# Side-chain replacements in a minibinder against a thioesterase-like protein

The target was a thioesterase-like protein.

Target sequence: MSGLVKFRQRVRPEWIDYNGHLSEAYYVLVFGFATDAVMDQLGLDETYRTETGCSLYTVEAHVRYLREVPPDSELVVTTRIVGGGPKKLRLCHEMVVEGVLVSTEEILALHVDSARGRSAPFPEKVAARIAELTEEPPEYAGRAIG

Starting binder: GPEDEEYDALRQRLVRGGFPLTLHLAMPVSMQRPDPYHVVEVLQQRLPDLRLVGFEYRRATDADAFNR

Structure prediction before any mutation:
């Protein structure tokens, strides 16, 4: 059982393009929602951002589109923490519809202190939780994200 | 891959100017009428502080998308 909760999103009618499938843009938006859910679970939530002035920023994303998604589908995004460092986090999101993988996103995110204008280490509790949840990357991860 | 030093330098130049992102899209060669620039338009409209500092788009088979 994964330590991170799955993110679920039903495709909205306005996300469907003129070809009758989920527009490419909205895969990426849903992955963004999934990243927000992970940040919340790690304690990098709105309160954290307001109180510390620090947040996690996605600085690189590699999206693979594998299958078209029909209207009114339920998107289920599973996320794995696959690496990082004291100031950065690597995530792999997998989007599934009815048991079929339809898209993946690999991200590199940086923990940033806005007042200092540079990356900063994760707080000890966050770093410990990240370490606890980190898994081996899937076979396809690590390409094109340098 | 990018070193921490490279990303720190980029962040220092761009953090005050918004949310920087490098985005790579791999779309299968079977996809009809892909519109990768619409992806950028939607993201910028929904995330107005987003600054796209790098954008790459490619058509790929599943194998190329996962092994490149």
């Amino acid at each position: 059982m994964s330590g991170l909760v799955k993110f679920r999103q039903r495709v909205r009618p306005e996300w469907i393009d003129y070809n009758g499938h989920l527009s490419e843009a909205y895969y990426v938006l849903v992955f963004g929602f999934a990243t927000d859910a992970v940040m919340d679970q790690l304690g990098l939530d709105e309160t954290y951002r307001t109180e510390t002035g620090c947040s996690l920023y996605t600085v690189e994303a590699h999206v693979r589109y594998l299958r078209e998604v029909p209207p009114d589908s339920e998107l289920v995004v599973t996320t794995r923490i696959v690496g990082g460092g004291p100031k950065k986090l690597r995530l792999c999101h997998e989007m599934v519809v009815e048991g079929v993988l339809v898209s993946t996103e690999e991200i590199l995110a940086l923990h940033v202190d806005s007042a200092r204008g540079r990356s900063a280490p994760f707080p000890e509790k966050v770093a410990a939780r990240i370490a606890e949840l980190t898994e081996e990357p899937p076979e396809y991860a690590g390409r094109a994200i340098g | 891959g990018p070193e921490d030093e490279e990303y720190d330098a980029l962040r220092q130049r761009l953090v005050r100017g918004g949310f920087p992102l490098t985005l790579h899209l791999a779309m299968p060669v079977s996809m009809q009428r892909p519109d990768p620039y619409h992806v950028v338009e939607v993201l910028q409209q929904r995330l107005p502080d987003l600054r796209l500092v790098g954008f790459e788009y490619r058509r790929a088979t599943d194998a190329d998308a996962f092994n490149r």

All structures and outcomes described here were computational predictions, and none was tested by experiment.

## Mutant 1: T22I+H24Y+A26E

Swapping in T22I+H24Y+A26E gave a far stronger predicted binder, which became the working design. The starting binder had no reliable placement, but now its first strand paired with a target strand through backbone hydrogen bonds: I22 with target V59 and A61, Y24 with target A61 and V63, and E26 with target V63 and Y65. Binder Y24 also lay against target H62, while E26 hydrogen-bonded to that histidine and rested against target R64. Isoleucine and tyrosine favor strands, and glutamate suits a basic neighbor, so all three may have helped.

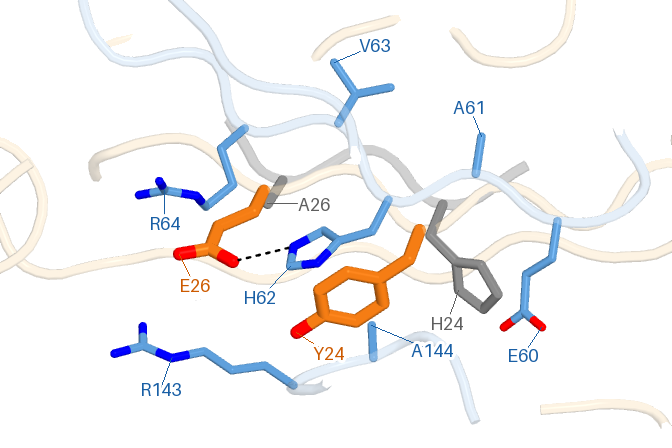
A26E and H24Y beside target H62, V63 and R64, with old side chains gray, new ones orange and target residues blue. Each close-up shows one of several predicted models, with close polar atoms joined by dashes; the discussion ignores those that don't recur across predictions.

## Mutant 2: I22R+L43K

I22R+L43K probably impaired binding severely, according to the prediction. Binder I22 had belonged to the paired strand, and L43, in the second helix, had nestled against target V28 and L29. The mutant could not be docked convincingly, perhaps because charged side chains fitted poorly into these nonpolar surroundings.

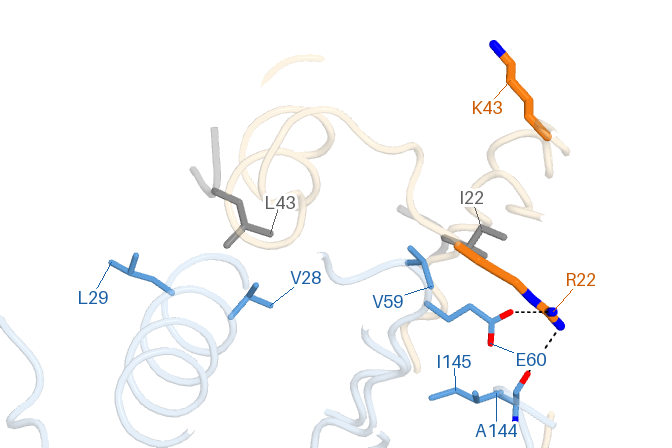
I22R and L43K with target V28, L29, V59 and E60.

## Mutant 3: G1Y+V39H+R58E

The binder was changed by G1Y+V39H+R58E. What followed was a large predicted impairment, with no dependable bound arrangement. Binder G1 had made no lasting contact and R58 had only grazed target R143, whereas V39, in the second helix, had sat against target E24, A25 and V28. A bulkier, polar histidine there was the likeliest cause.

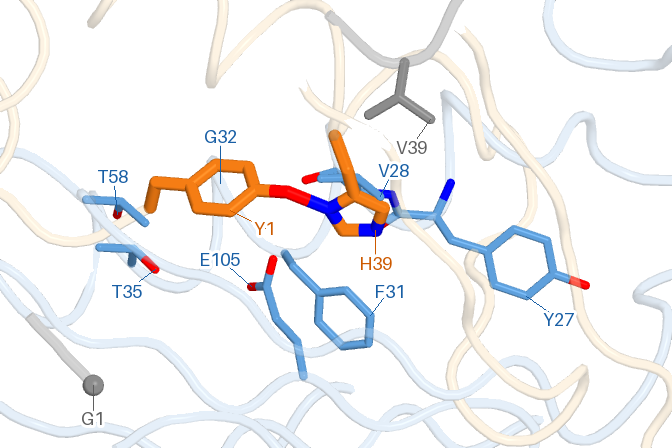
V39H and G1Y laid onto the earlier pose, with target Y27, V28, F31 and G32.

## Mutant 4: Q12H+F19L+E26V

Engineered into the working design, Q12H+F19L+E26V greatly loosened predicted binding. Binder V26 kept the strand pairing but lost glutamate's contacts with target H62, a plausible cost. Binder L19 still met target Y57, and position 12 exchanged a faint touch on target G117 and R118 for packing against R49. The binder shifted, gaining contacts with target Y65 and L66 while its first helix lost others with target V59, R118 and S119.

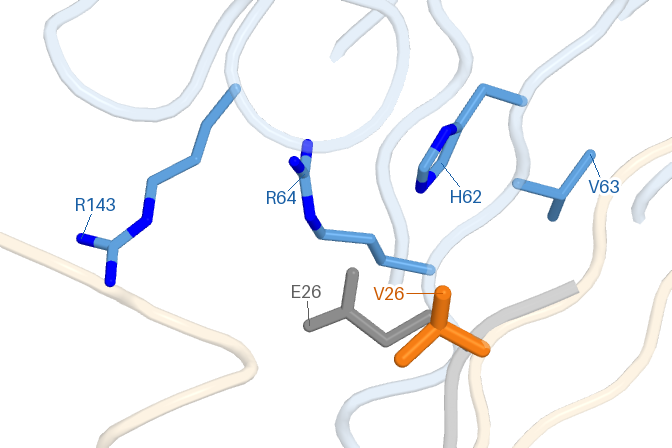
E26V near target H62, V63 and R64.

## Mutant 5: L23Y+Y24W+F66R

Judged against the working design, L23Y+Y24W+F66R conferred much poorer predicted binding, and the binder's position became uncertain. Binder Y24 had paired with the target strand and leaned on its H62, while L23 and F66 had merely brushed target A61 and R67, respectively. Enlarging adjacent strand residues may have disturbed the pairing, although F66R could also have contributed.

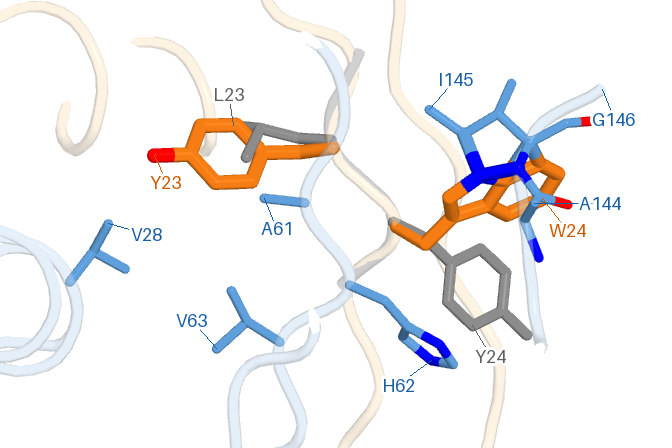
Y24W and L23Y with target V28, A61, H62 and V63.

## Mutant 6: G1Q+P2R

The expected effect of G1Q+P2R on affinity was negligible, and the pair was not kept. Neither position, at the binder's amino terminus, held a persistent target contact before or after replacement.

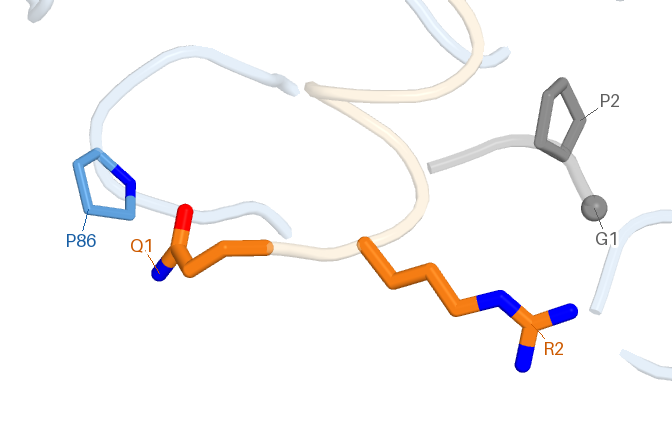
G1Q and P2R with target P86, the old binder laid onto the new pose.

## Mutant 7: D8S+P20Y+E26W

With D8S+P20Y+E26W swapped in, the binder ended up weaker in the prediction. In its first helix, D8 had touched target R118 and hydrogen-bonded to S119, but S8 held no stable contact. Binder position 20 still only skimmed target T58 and V59. As the binder shifted, W26 kept its backbone bonds but, like valine earlier, lost target H62, again suggesting a role for the glutamate side chain.

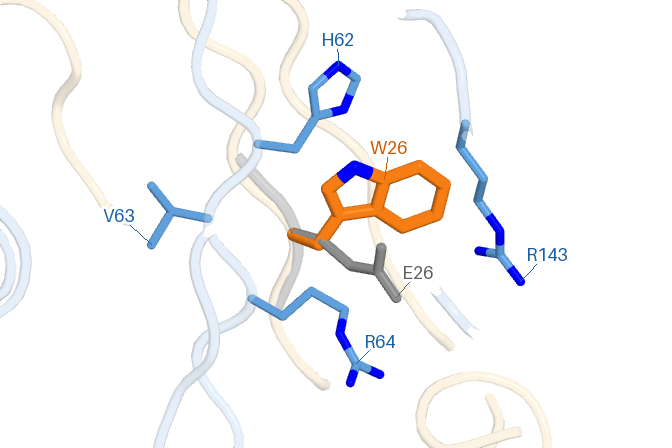
E26W beside target H62, V63 and R64.

## Mutant 8: V39N+F66R

V39N+F66R was predicted to impair binding greatly, leaving no well-defined complex. Like histidine, asparagine at binder position 39 brought a polar group toward the nonpolar target A25 and V28. However, F66R had also appeared in an earlier severe loss, so neither replacement could be blamed alone.

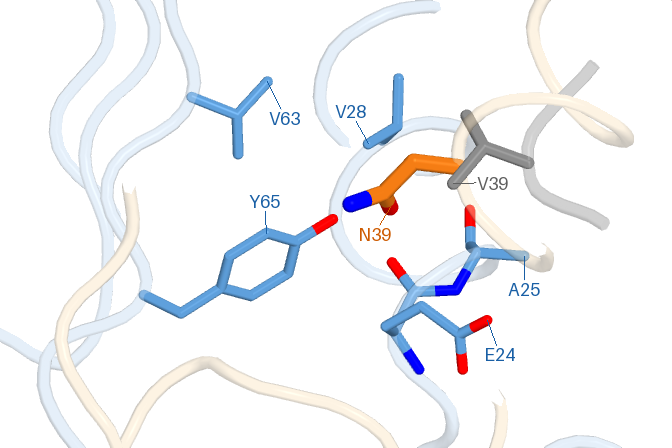
V39N laid onto the earlier pose, near target E24, A25 and V28.

## Mutant 9: D4E+D8N+V42L

The binder received D4E+D8N+V42L, and a steep fall in predicted binding followed, with no reliable placement. Binder V42, in the second helix, had fitted against target A25, Y26 and L29, where leucine may have been too long. Altering the bonds from binder D8 to target S119, or the glancing approach of D4 to target K87 and K88, might also have mattered.

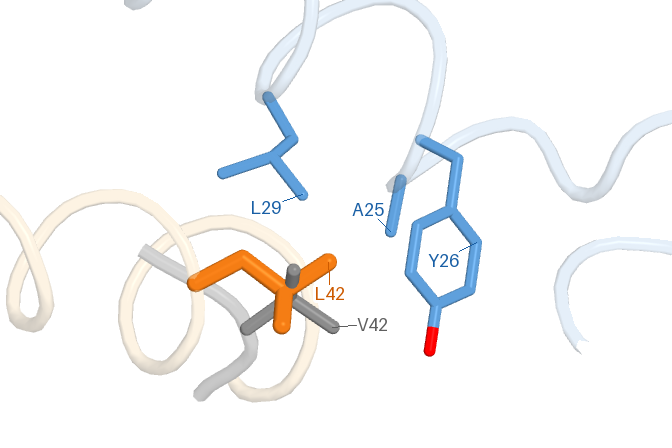
V42L with target A25, Y26 and L29.

## Mutant 10: F19V+D35R

Built into the working design, F19V+D35R sharply loosened modelled binding, and no convincing complex emerged. Binder F19 had rested on target Y57, and loop residue D35 had made a backbone hydrogen bond to target E24. Valine may have been too short to reach the tyrosine; the backbone bond offered no clear explanation for any effect of arginine.

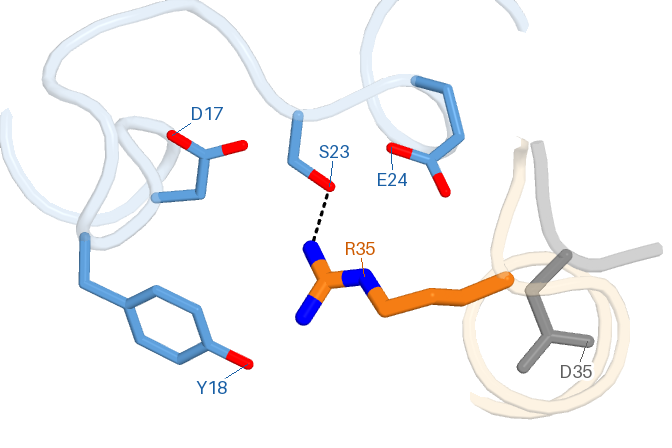
D35R near target D17, Y18, S23 and E24.

## Mutant 11: L23Y+E26N

Compared with the working design, L23Y+E26N conferred greatly diminished predicted binding and left the docking unresolved. Asparagine shortened and neutralized the binder side chain that had reached target H62 and R64. Alternatively, tyrosine at binder position 23, near target A61, may have crowded the interface here and in mutant 5.

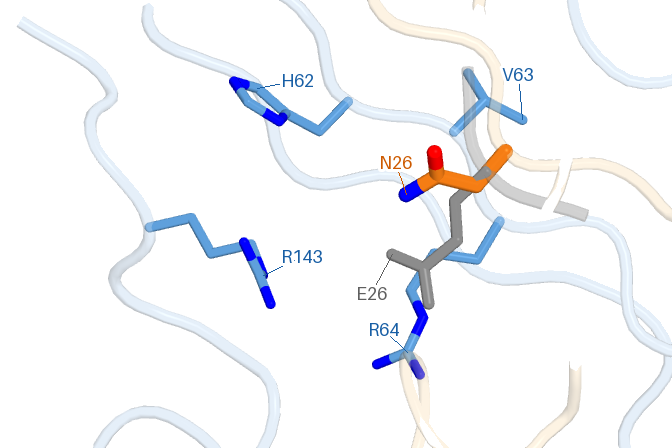
E26N with target H62, V63 and R64.

## Mutant 12: G1L+D4V+F66W

The computed effect of G1L+D4V+F66W on affinity was strongly detrimental, and the binder had no trustworthy placement. Its G1 had been free of lasting contact, and D4 and F66 had touched the target only lightly. Removing an acid near target K87 and K88 may have hurt, but these contacts did not explain so large a loss.

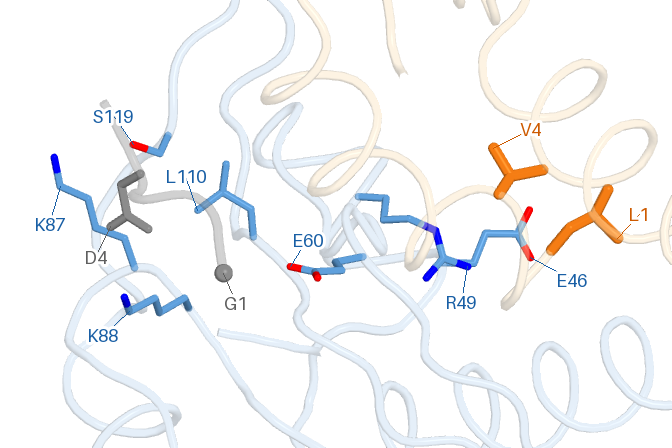
D4V and G1L laid onto the earlier pose, with target K87, K88 and L110.

## Mutant 13: F19Q+D35Q

Swapping in F19Q+D35Q produced a much weaker predicted binder. Its Q19 still met target Y57 and Q35 kept the backbone bond to target E24, so local contacts explained little. The binder did move: its L23, L25 and M27 gained contacts, but M31 left target R67, and P34 left target E24 and Y65. Those loop losses may have outweighed the gains.

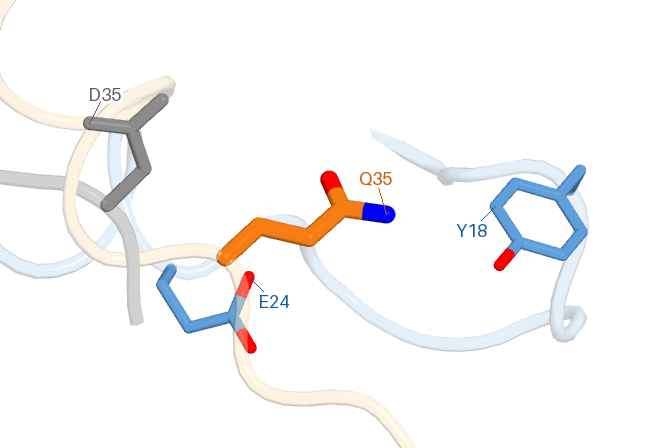
D35Q near target Y18 and E24, the old binder laid onto the new pose.

## Mutant 14: F19Y+M31K

F19Y+M31K made essentially no difference to predicted binding and was not carried forward. Binder Y19 added hydrogen bonds to target Y57 and S114, while K31 traded methionine's packing against target Y65, R67 and E68 for a salt bridge with E68. Binder D35 and H38 lost their hydrogen bonds to target E24. Gains and losses apparently cancelled.

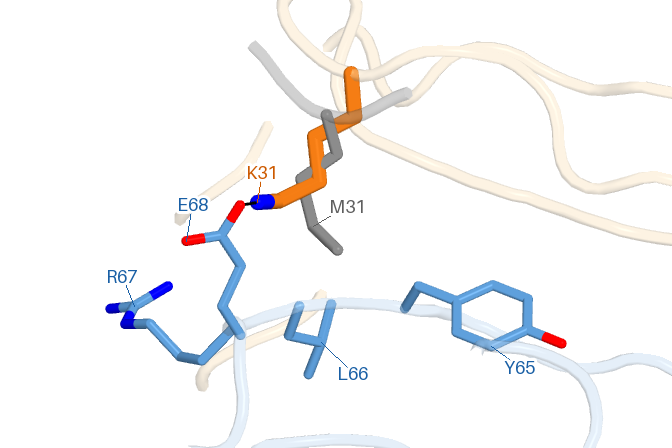
M31K beside target Y65, R67 and E68.

## Mutant 15: F19R+V39I

The binder was changed by F19R+V39I. Predicted binding improved, and this mutant became the working design. Binder R19 retained contact with target Y57, and I39 stayed against target A25 and V28, though no longer E24. The binder resettled, bringing L14 onto target Y57 and V112, while Y7 left target V59 and D8 left target R118 and the S119 backbone. Arginine can lie along an aromatic ring, and isoleucine adds bulk without polarity, so either replacement could have supplied the gain.

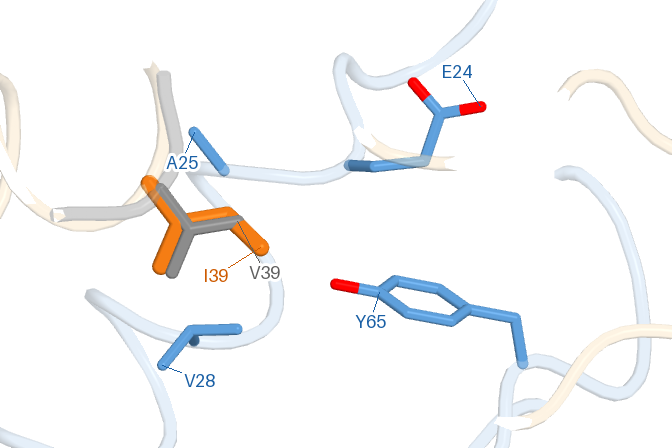
V39I with target E24, A25, V28 and Y65.

## Mutant 16: L14Y+L43W

Introduced into the updated working design, L14Y+L43W loosened predicted binding and was discarded. Binder Y14 lost leucine's hold on target Y57 and V112, and W43 kept target V28 but exchanged L29 for T58. The larger rings may have displaced the binder, a shift that also brought its L23 against target A61.

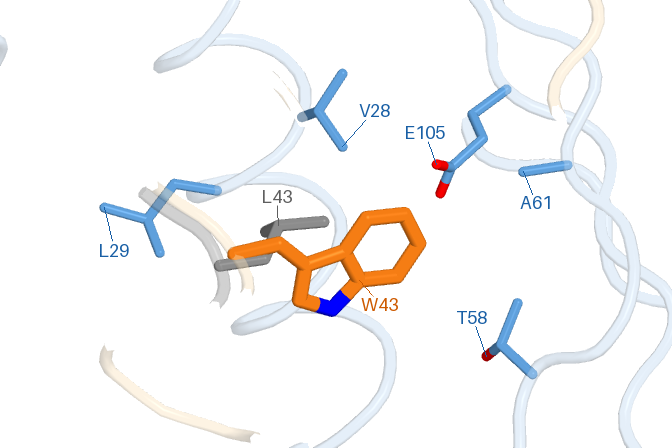
L43W near target V28, L29 and T58.

## What the target wants from a binder

The best design was mutant 15, which carried F19R+T22I+H24Y+A26E+V39I and was predicted to bind far better than the start, through a confidently modelled interface.

Final binder: GPEDEEYDALRQRLVRGGRPLILYLEMPVSMQRPDPYHIVEVLQQRLPDLRLVGFEYRRATDADAFNR

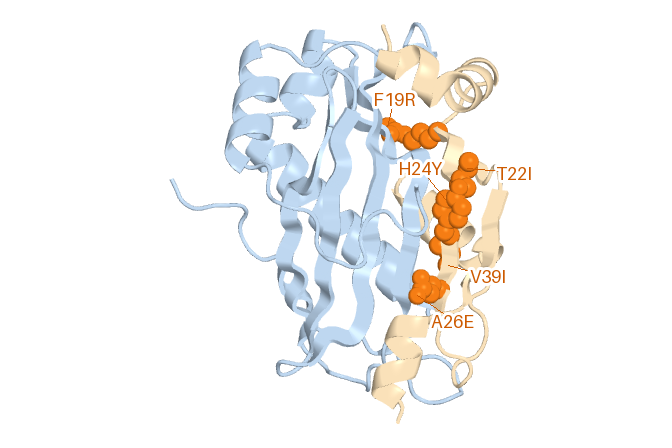
The whole final complex, with the target pale blue, the binder pale orange and side chains that differ from the start as orange spheres.

The predictions favored a binder strand paired with target V59 to Y65, with strand-forming I22 and Y24 and a glutamate at position 26. In the final design, that glutamate hydrogen-bonded to target H62 and formed a salt bridge with R64. They also favored aliphatic residues at binder positions 39, 42 and 43, covering target A25, Y26, V28 and L29, and leucine at 14 with arginine or an aromatic ring at 19, against target Y57. Binder M31 and P34 added packing around target Y65, while binder D4, E6 and R46 formed salt bridges with target K87, K88 and D36, respectively.

The predictions disfavored polar or charged residues on the second helix's nonpolar face, larger side chains at binder positions 14, 23, 42 and 43, and loss of the glutamate at 26. Because every mutant combined replacements, these preferences for individual positions remained inferences.